Interviewer: The target is a glutathione S-transferase from Cellvibrionaceae: MAELTLVIGNKNYSSWSLRAWLYLKLNDIAFDEIRLPLDTHQFQQEIYSYSPSGRVPALLHGKVRVWDSMAIIEYVYRNFPDSANWPKDPVVQGLAMSAVMEMHAGFPELRKHYPMNCRKVPFKAPLRGRAEQDLARLEALWHSLLDASGGPWLGGQIGIVDAYFAPVAMRIHTYQLPVSDRCMAYVEQVLSLPAMQAWIADAEQEVETVTADEWQD

The starting design is a 71-residue minibinder: RRRPTWEDLERIARRNGLDDLSFISEEEFEEASESNPEEVDLAIARLMRRVYDWDGSIAEQADLFFRRLDE

Structure prediction before any mutation:
């Protein structure tokens, strides 16, 4: 039994779960998984024993309960100090923190129209709603970070920022969303991570469908 | 909580820039609203998950829906 347990949703759909899960994997932190399928009675019956928010992800550490992907990441880097932290250069650090919180709270058109779906065969999706605005903002954030950090990861070395944007990399890949060659190279870099490949492989074995996260023609 | 109507779902969708509710059948919703509150809550959860992208329980999604209606 590992010291940490991460409570997650379906790997095929849960972008919030991926953020915390990937961060733990990138830092080689051992943890057990509890998987609760979204939009099911099982999820409803069990989630409140792990998190008062009623949402995944949730982290269990002895009697400690942490919910919300960013709170989990912060709890981990504070209590497991060898874990990746924010970039040390204050300019890069400020951009990284701001970009993560913008991703946390924003990008409603990207989220609404292009739900994460790891097992969906990639295809060129039409642009819907105001998705071009969200994509333009996303590109601006990634270019600013790469320029400031020197890359190859958004904060320079792989860390918190990359875990937070990994679900966006998955969305761009699945729907072949139009981004610059530089952004697409970053997407390919994220998807090449062994931990990302493991997540996708697990997602491909899942059988549940979350209708709200499937593409409608 | 009061019984939601299809117009309530449409209002929340429109507020959030979503014009297409084809992933929820209006006919099935209206039928369920008379006799099957669990199916109504699931339909609400589908809408709220599409609009707000939270990975929460059906109950959490229903609570958010009604709070937004009251705004």
């Amino acid at each position: 039994m590992a010291e940490l347990t991460l409570v997650i949703g379906n790997k095929n759909y849960s972008s919030w779960s991926l953020r915390a899960w990937l961060y733990l994997k990138l830092n080689d932190i051992a943890f057990d998984e509890i998987r609760l399928p979204l939009d099911t009675h099982q999820f409803q019956q069990e989630i409140y024993s792990y998190s008062p928010s009623g949402r995944v992800p949730a982290l269990l550490h002895g009697k400690v309960r942490v919910w919300d992907s960013m709170a989990i990441i912060e709890y981990v880097y504070r209590n497991f100090p060898d874990s990746a932290n924010w970039p040390k250069d204050p300019v890069v650090q400020g951009l990284a923190m701001s970009a993560v919180m913008e991703m946390h709270a924003g990008f409603p058109e990207l989220r609404k129209h292009y739900p994460m779906n790891c097992r969906k065969v990639p295809f060129k999706a039409p642009l819907r709603g105001r998705a071009e605005q969200d994509l333009a903002r996303l590109e601006a954030l990634w270019h600013s970070l790469l320029d400031a950090s020197g890359g190859p990861w958004l904060g320079g070395q792989i860390g918190i920022v990359d875990a937070y944007f990994a679900p966006v990399a998955m969305r761009i890949h699945t729907y072949q969303l139009p981004v610059s060659d530089r952004c697409m190279a970053y997407v390919e870099q994220v998807l090449s991570l062994p931990a990302m490949q493991a997540w996708i492989a697990d997602a491909e074995q899942e059988v549940e469908t979350v209708t709200a996260d499937e593409w409608q023609d | 909580r009061r019984r939601p109507t299809w117009e309530d779902l449409e209002r929340i969708a429109r507020r959030n820039g979503l014009d297409d509710l084809s992933f929820i059948s209006e006919e099935e919703f209206e039928e369920a609203s008379e006799s099957n509150p669990e199916e109504v809550d699931l339909a609400i959860a589908r809408l709220m998950r599409r609009v707000y992208d939270w990975d929460g329980s059906i109950a959490e999604q229903a609570d958010l829906f009604f709070r937004r209606l009251d705004e």

Where do they meet?

Designer: The binder's loop from D53 to S57 lies against target S14, W16, G54, R55 and V56, with binder D53 reaching target R111 and R171. The binder's third helix faces target D39 and the stretch around A212 and D213, and its fourth helix begins beside target Q44. These structures, and every binding outcome drawn from them, are computed rather than measured.

Interviewer: Is R46I/R49E a downgrade from the starting design?

Designer: Yes, a large predicted downgrade. In the third helix, R46 only grazes target T211 and A212, while R49 forms a salt bridge with target D213. Glutamate would face that aspartate with a like charge, a plausible cost, but the candidate has no reliable pose to confirm it.

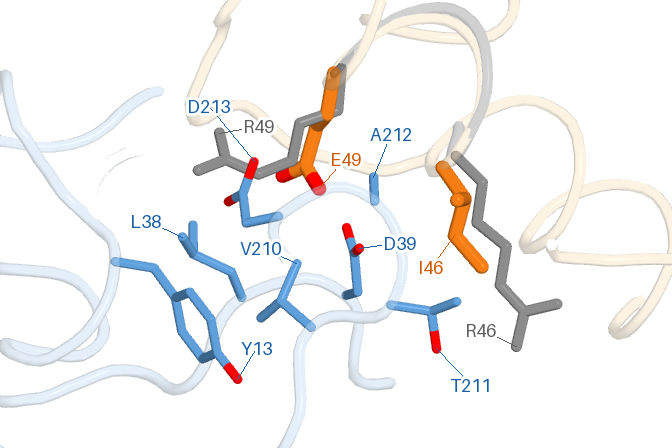
R46I/R49E near target D39, A212 and D213, with old side chains gray, new ones orange and target residues blue. The close-ups each come from a single predicted structure, whose polar contacts are dashed; the discussion ignores those that don't recur across predictions.

Interviewer: What does R50H/I58A do to predicted affinity?

Designer: It falls sharply. R50, in the third helix, hydrogen-bonds to target Q216 and the backbone of A212, and histidine may be too short to do so. I58, opening the fourth helix, binds target Q44 through its backbone, which alanine could also do. No placement is dependable, so the blame is uncertain.

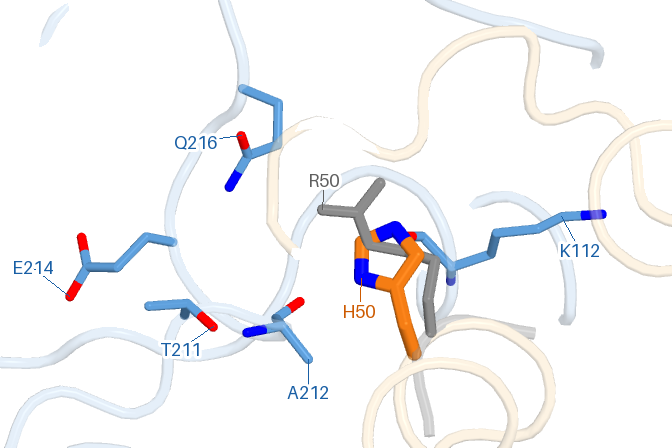
R50H with target K112, A212 and Q216.

Interviewer: Would F23D/E38K bind better or worse?

Designer: Far worse, by prediction. Loop residue F23 rests against target Q216, whereas aspartate meets T211. In the third helix, lysine contacts target H41 more than E38 does. Losing the aromatic surface may matter, but these small shifts hardly explain such a drop.

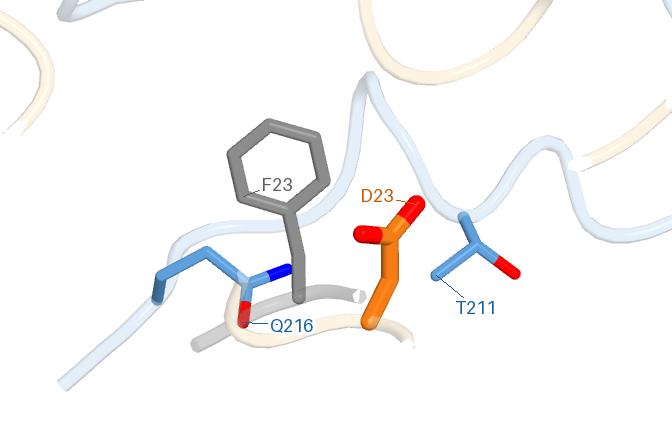
F23D with target T211 and Q216.

Interviewer: Should R46Y/R49M count as a downgrade?

Designer: Yes, a steep one in the prediction, with no convincing pose. Tyrosine puts a rigid ring near target T211 and A212. Methionine keeps much of R49's length but cannot pair with target D213. That suggests length alone is insufficient, though the tyrosine could also be responsible.

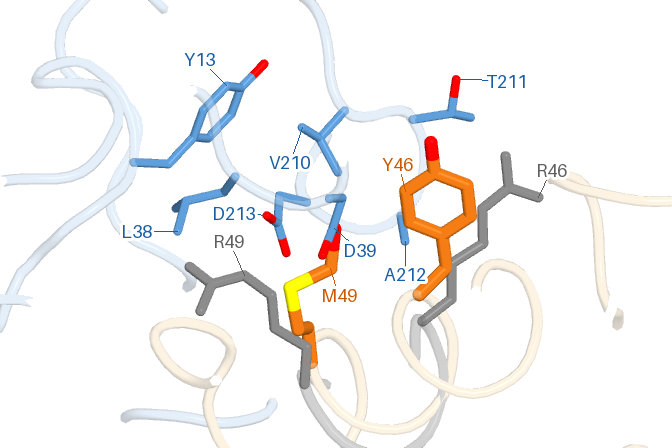
R46Y/R49M near target T211, A212 and D213.

Interviewer: Describe the predicted effect of G56Q/S57K.

Designer: Affinity drops heavily. In the binder's loop, G56 sits lightly by target F43, G54 and R55, while S57 nestles against F43 and hydrogen-bonds to Q44, Y48 and G54. Long side chains may overcrowd this turn, and lysine brings positive charge near target R55. The candidate's position is unresolved.

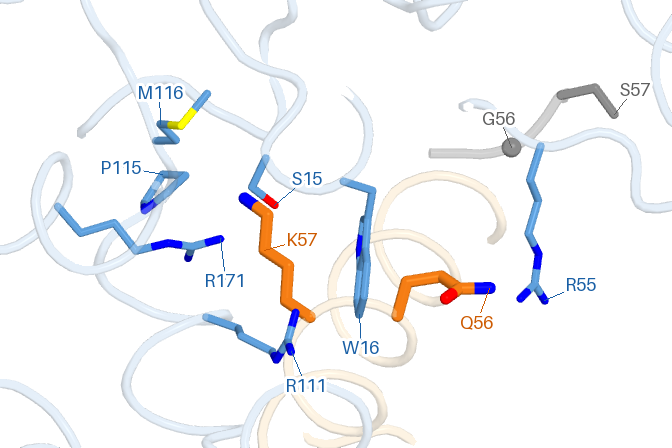
G56Q/S57K laid onto the earlier design's pose, with target W16, R55 and R111.

Interviewer: Is R49D/E60M better or worse?

Designer: Much worse, as modelled, and without a trustworthy pose. R49 loses the charge that pairs with target D213, and E60, in the fourth helix, loses the charge that pairs with target R55. Either loss could contribute, as could placing one aspartate beside another.

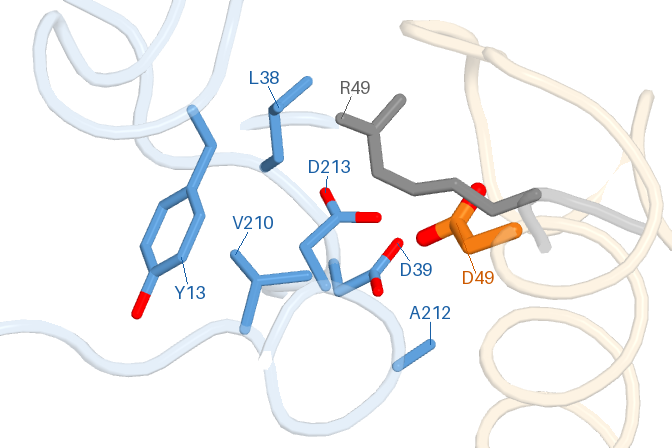
R49D with target A212 and D213.

Interviewer: Is G17W/R50H a step down?

Designer: Yes, a long predicted step down. G17 is a loop glycine just brushing target K112, and tryptophan may suit neither the space nor the backbone shape. Histidine again replaces the arginine that reaches target A212 and Q216. No clear pose emerges, and R50H is a suspect without being isolated.

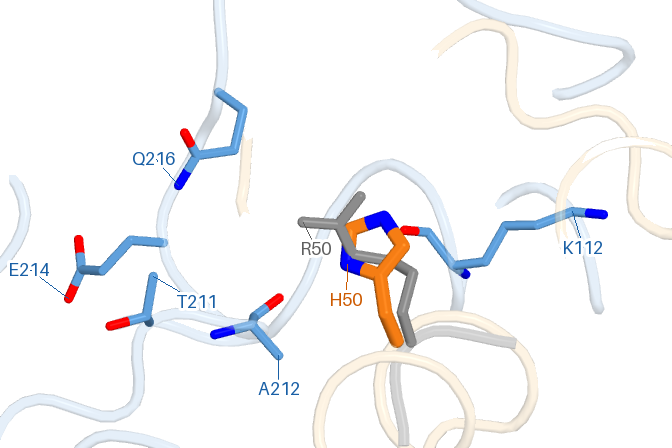
R50H beside target A212, E214 and Q216.

Interviewer: How does predicted affinity respond to L42F/S57F?

Designer: It falls a long way. L42, in the third helix, leans on target D39. Phenylalanine adds bulk there, and at binder position 57 it replaces a small hydroxyl with a ring that cannot hydrogen-bond to target Q44 or Y48. Crowding is my inference, since the binder cannot be placed reliably.

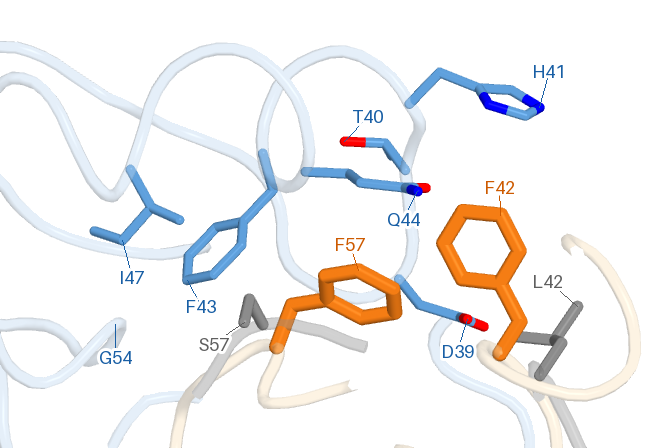
L42F/S57F with target D39, F43 and Q44.

Interviewer: Would G56A/I58P bind better or worse?

Designer: Better, the prediction says. Alanine keeps glycine's light contacts and also brushes target D39. Proline gives up I58's backbone hydrogen bond to target Q44 and lies against that residue instead, while binder L42 gains contact with target T40. Both changes restrict the backbone, and proline suits the start of a helix, so together they may hold the loop in its binding shape. This becomes the working design.

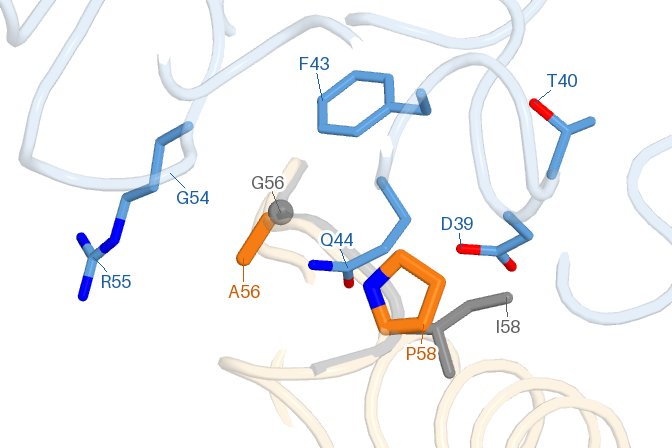
G56A/I58P with target F43, Q44 and R55.

Interviewer: Is E38D/S57N a downgrade from that working design?

Designer: Yes, a predicted downgrade. Aspartate keeps E38's contact with target H41. Asparagine keeps the backbone bond to target G54, but trades serine's contacts with F43 and the Y48 hydrogen bond for I47 and Q44, including its backbone. Binder A59 loses its own bond to Q44. Salt bridges appear from binder R46 to target D39 and from binder E60 to target R55, yet apparently do not compensate.

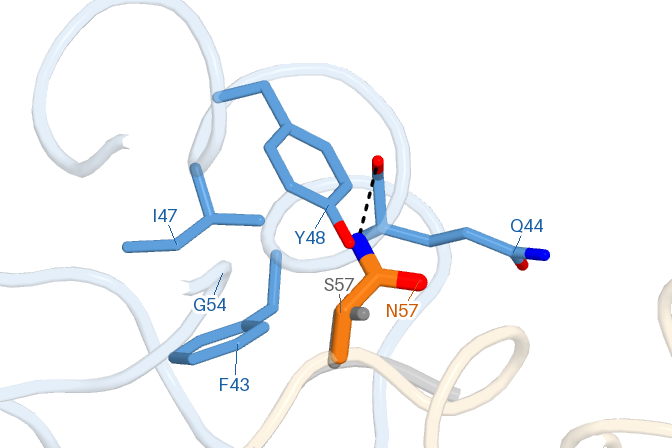
S57N with target F43, Q44, I47 and Y48.

Interviewer: What happens to predicted affinity with D55Y/S57M?

Designer: It plunges, and the binder adopts a different pose. Loop residue D55 hydrogen-bonds to target S14 and the backbone of V56, and fits against W16 and L38; tyrosine ends up at target P108. Methionine exchanges serine's contacts for a backbone bond to target R55. The original placement seems to need small polar residues at one or both positions.

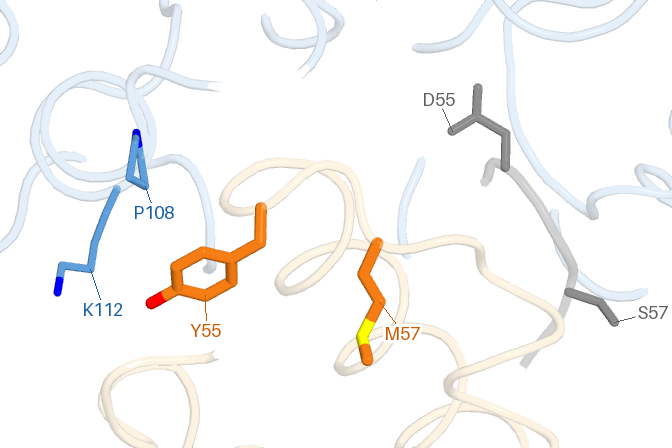
D55Y/S57M with target P108 and K112, the old binder laid onto the new pose.

Interviewer: Does R50N/A56L bind better or worse than the working design?

Designer: Far worse, in the prediction, with no credible pose. Asparagine is probably too short to copy R50's hydrogen bond to the backbone of target A212. Leucine may overfill the space by target F43 and R55, which accommodates glycine or alanine. Either could be the cause.

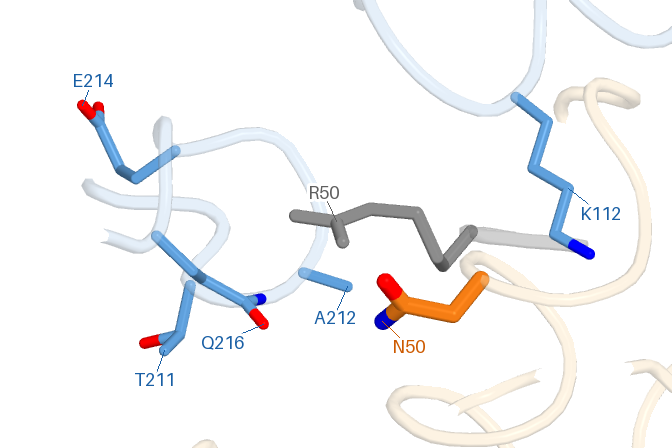
R50N with target K112, A212 and Q216.

Interviewer: Would you call D53Q/P58N a downgrade?

Designer: Yes, a severe predicted one. D53 forms salt bridges with target R111 and R171, and its backbone binds W16. Neutral glutamine cannot balance those arginines, while asparagine removes the proline ring lying against target Q44. The lost charge looks costly, but without a settled pose that remains an inference.

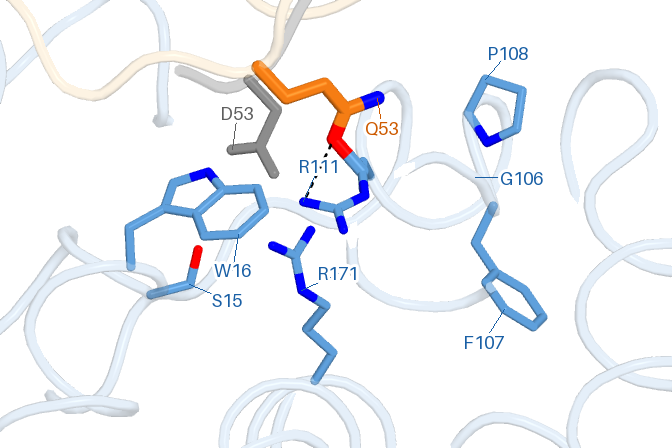
D53Q with target W16, R111 and R171.

Interviewer: Describe the shift in predicted affinity with R46Q/E60L.

Designer: It rises. Where R46 only skims the target, glutamine hydrogen-bonds to T211 and the backbone of A212, so a shorter, neutral amide seems to fit well. Leucine gives up E60's hydrogen bond to target Y48 and makes only glancing contact. Binder R49 and S57 also lose packing against target A212 and Y48, respectively. The contacts point to glutamine, though neither change appears alone. Both enter the working design.

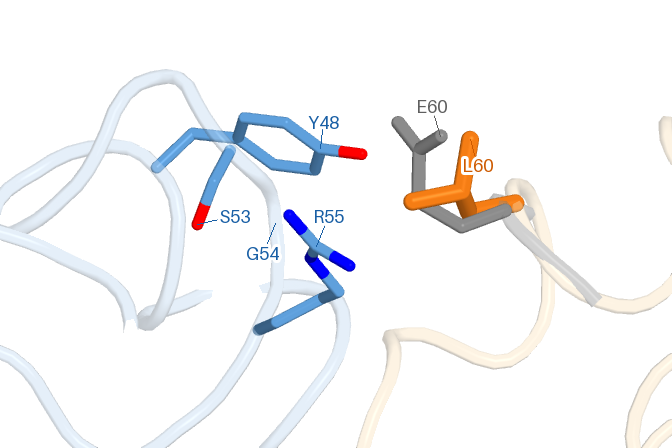
E60L with target Y48, S53 and R55.

Interviewer: Is E38Q/A45M better or worse?

Designer: Predicted binding is much worse, and the placement is uncertain. Both changes lie in the third helix. Glutamine removes the charge from E38, which touches target H41. Methionine lengthens A45, which just reaches target D39, and might push the helix away. The old contacts offer little firm explanation.

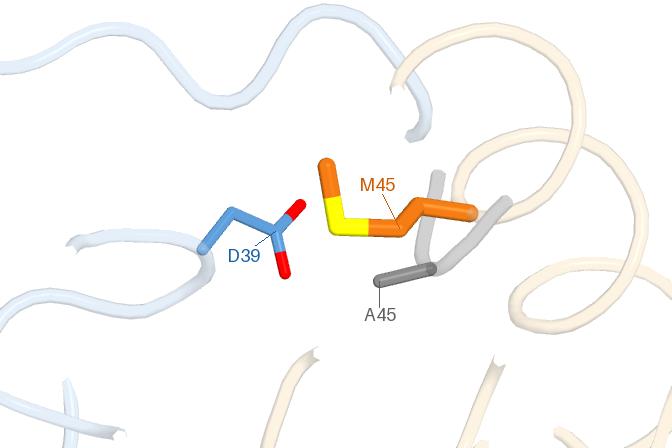
A45M with target D39.

Interviewer: Is V51L/W54D a downgrade?

Designer: No, a predicted upgrade. Leucine, in the third helix, grazes target K112 just as valine does. In the loop, W54 lies against target R55, and aspartate turns that contact into a salt bridge. Binder P58 gains contact with target D39, while binder F23 and Q46 lose hydrogen bonds to target T211, and binder E38 leaves H41. Charge matching is the likeliest benefit, though it is not isolated. The working design takes both changes.

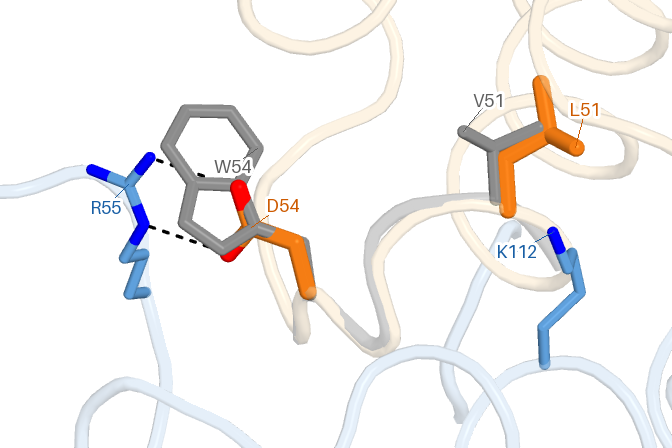
V51L/W54D with target R55 and K112.

Interviewer: Where does G17A/E39R take predicted affinity?

Designer: Down. Alanine loses glycine's faint contact with target K112, and arginine, in the third helix, has no lasting contact where E39 brushes target H41. Binder F23 and L42 leave target Q216 and D39, respectively, although binder R49 gains a salt bridge to D39. The binder may be shifting, but the contacts give no clear cause.

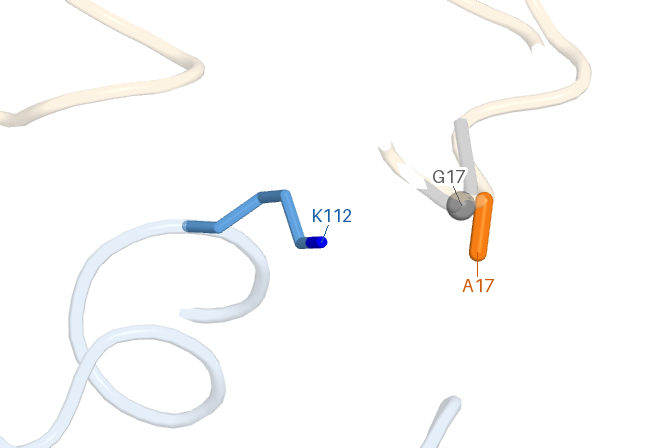
G17A with target K112.

Interviewer: Would Q46R/R49E bind better or worse?

Designer: Far worse, as computed. Restoring arginine removes Q46's hydrogen bonds to target D39 and the backbone of A212. Glutamate replaces R49's salt bridge with a negative charge close to target D213. That repulsion is consistent with the earlier acidic replacements, although the loss of glutamine may share the blame.

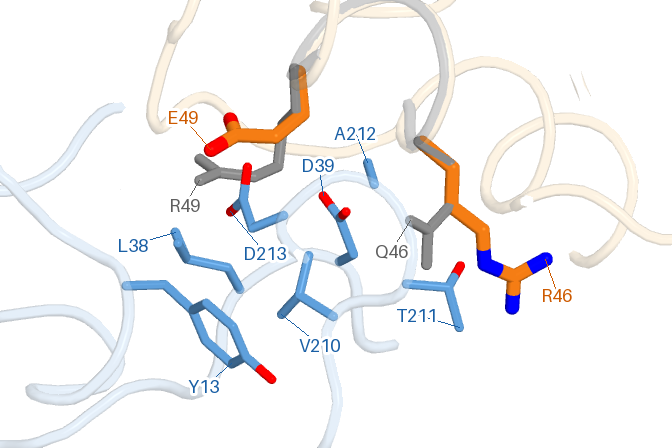
Q46R/R49E with target D39, A212 and D213.

Interviewer: Which design comes out best overall?

Designer: The one carrying R46Q/V51L/W54D/G56A/I58P/E60L. It has a confident modelled interface and is predicted to bind far better than the start.

Its sequence is: RRRPTWEDLERIARRNGLDDLSFISEEEFEEASESNPEEVDLAIAQLMRRLYDDDASPALQADLFFRRLDE

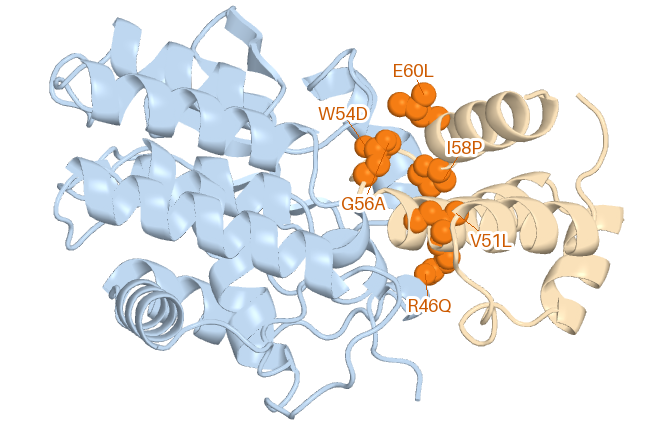
The whole final complex, with the target pale blue, the binder pale orange and side chains that differ from the start as orange spheres.

Interviewer: What does this target want from a binder?

Designer: The predictions favor a compact, acidic loop: D53 against target R111 and R171, D54 against target R55, and D55 bonding to target S14 and V56. They then favor small residues, A56 and S57, with the serine bonding to target Y48 and G54, followed by P58 against target Q44.

On the binder's third helix, they favor L42 against target D39, T40 and H41, the amide of Q46 between target D39 and A212, and a positive R49 facing target D213. R50 also appears worth keeping, although in the final model it binds the backbone of target K112 and sits near the like charge of R128.

Since the changes come in pairs, each preference is an inference. The predictions argue against bulky side chains at binder positions 55 to 57, neutralizing D53, shortening R50, and putting an acidic or neutral residue in place of R49.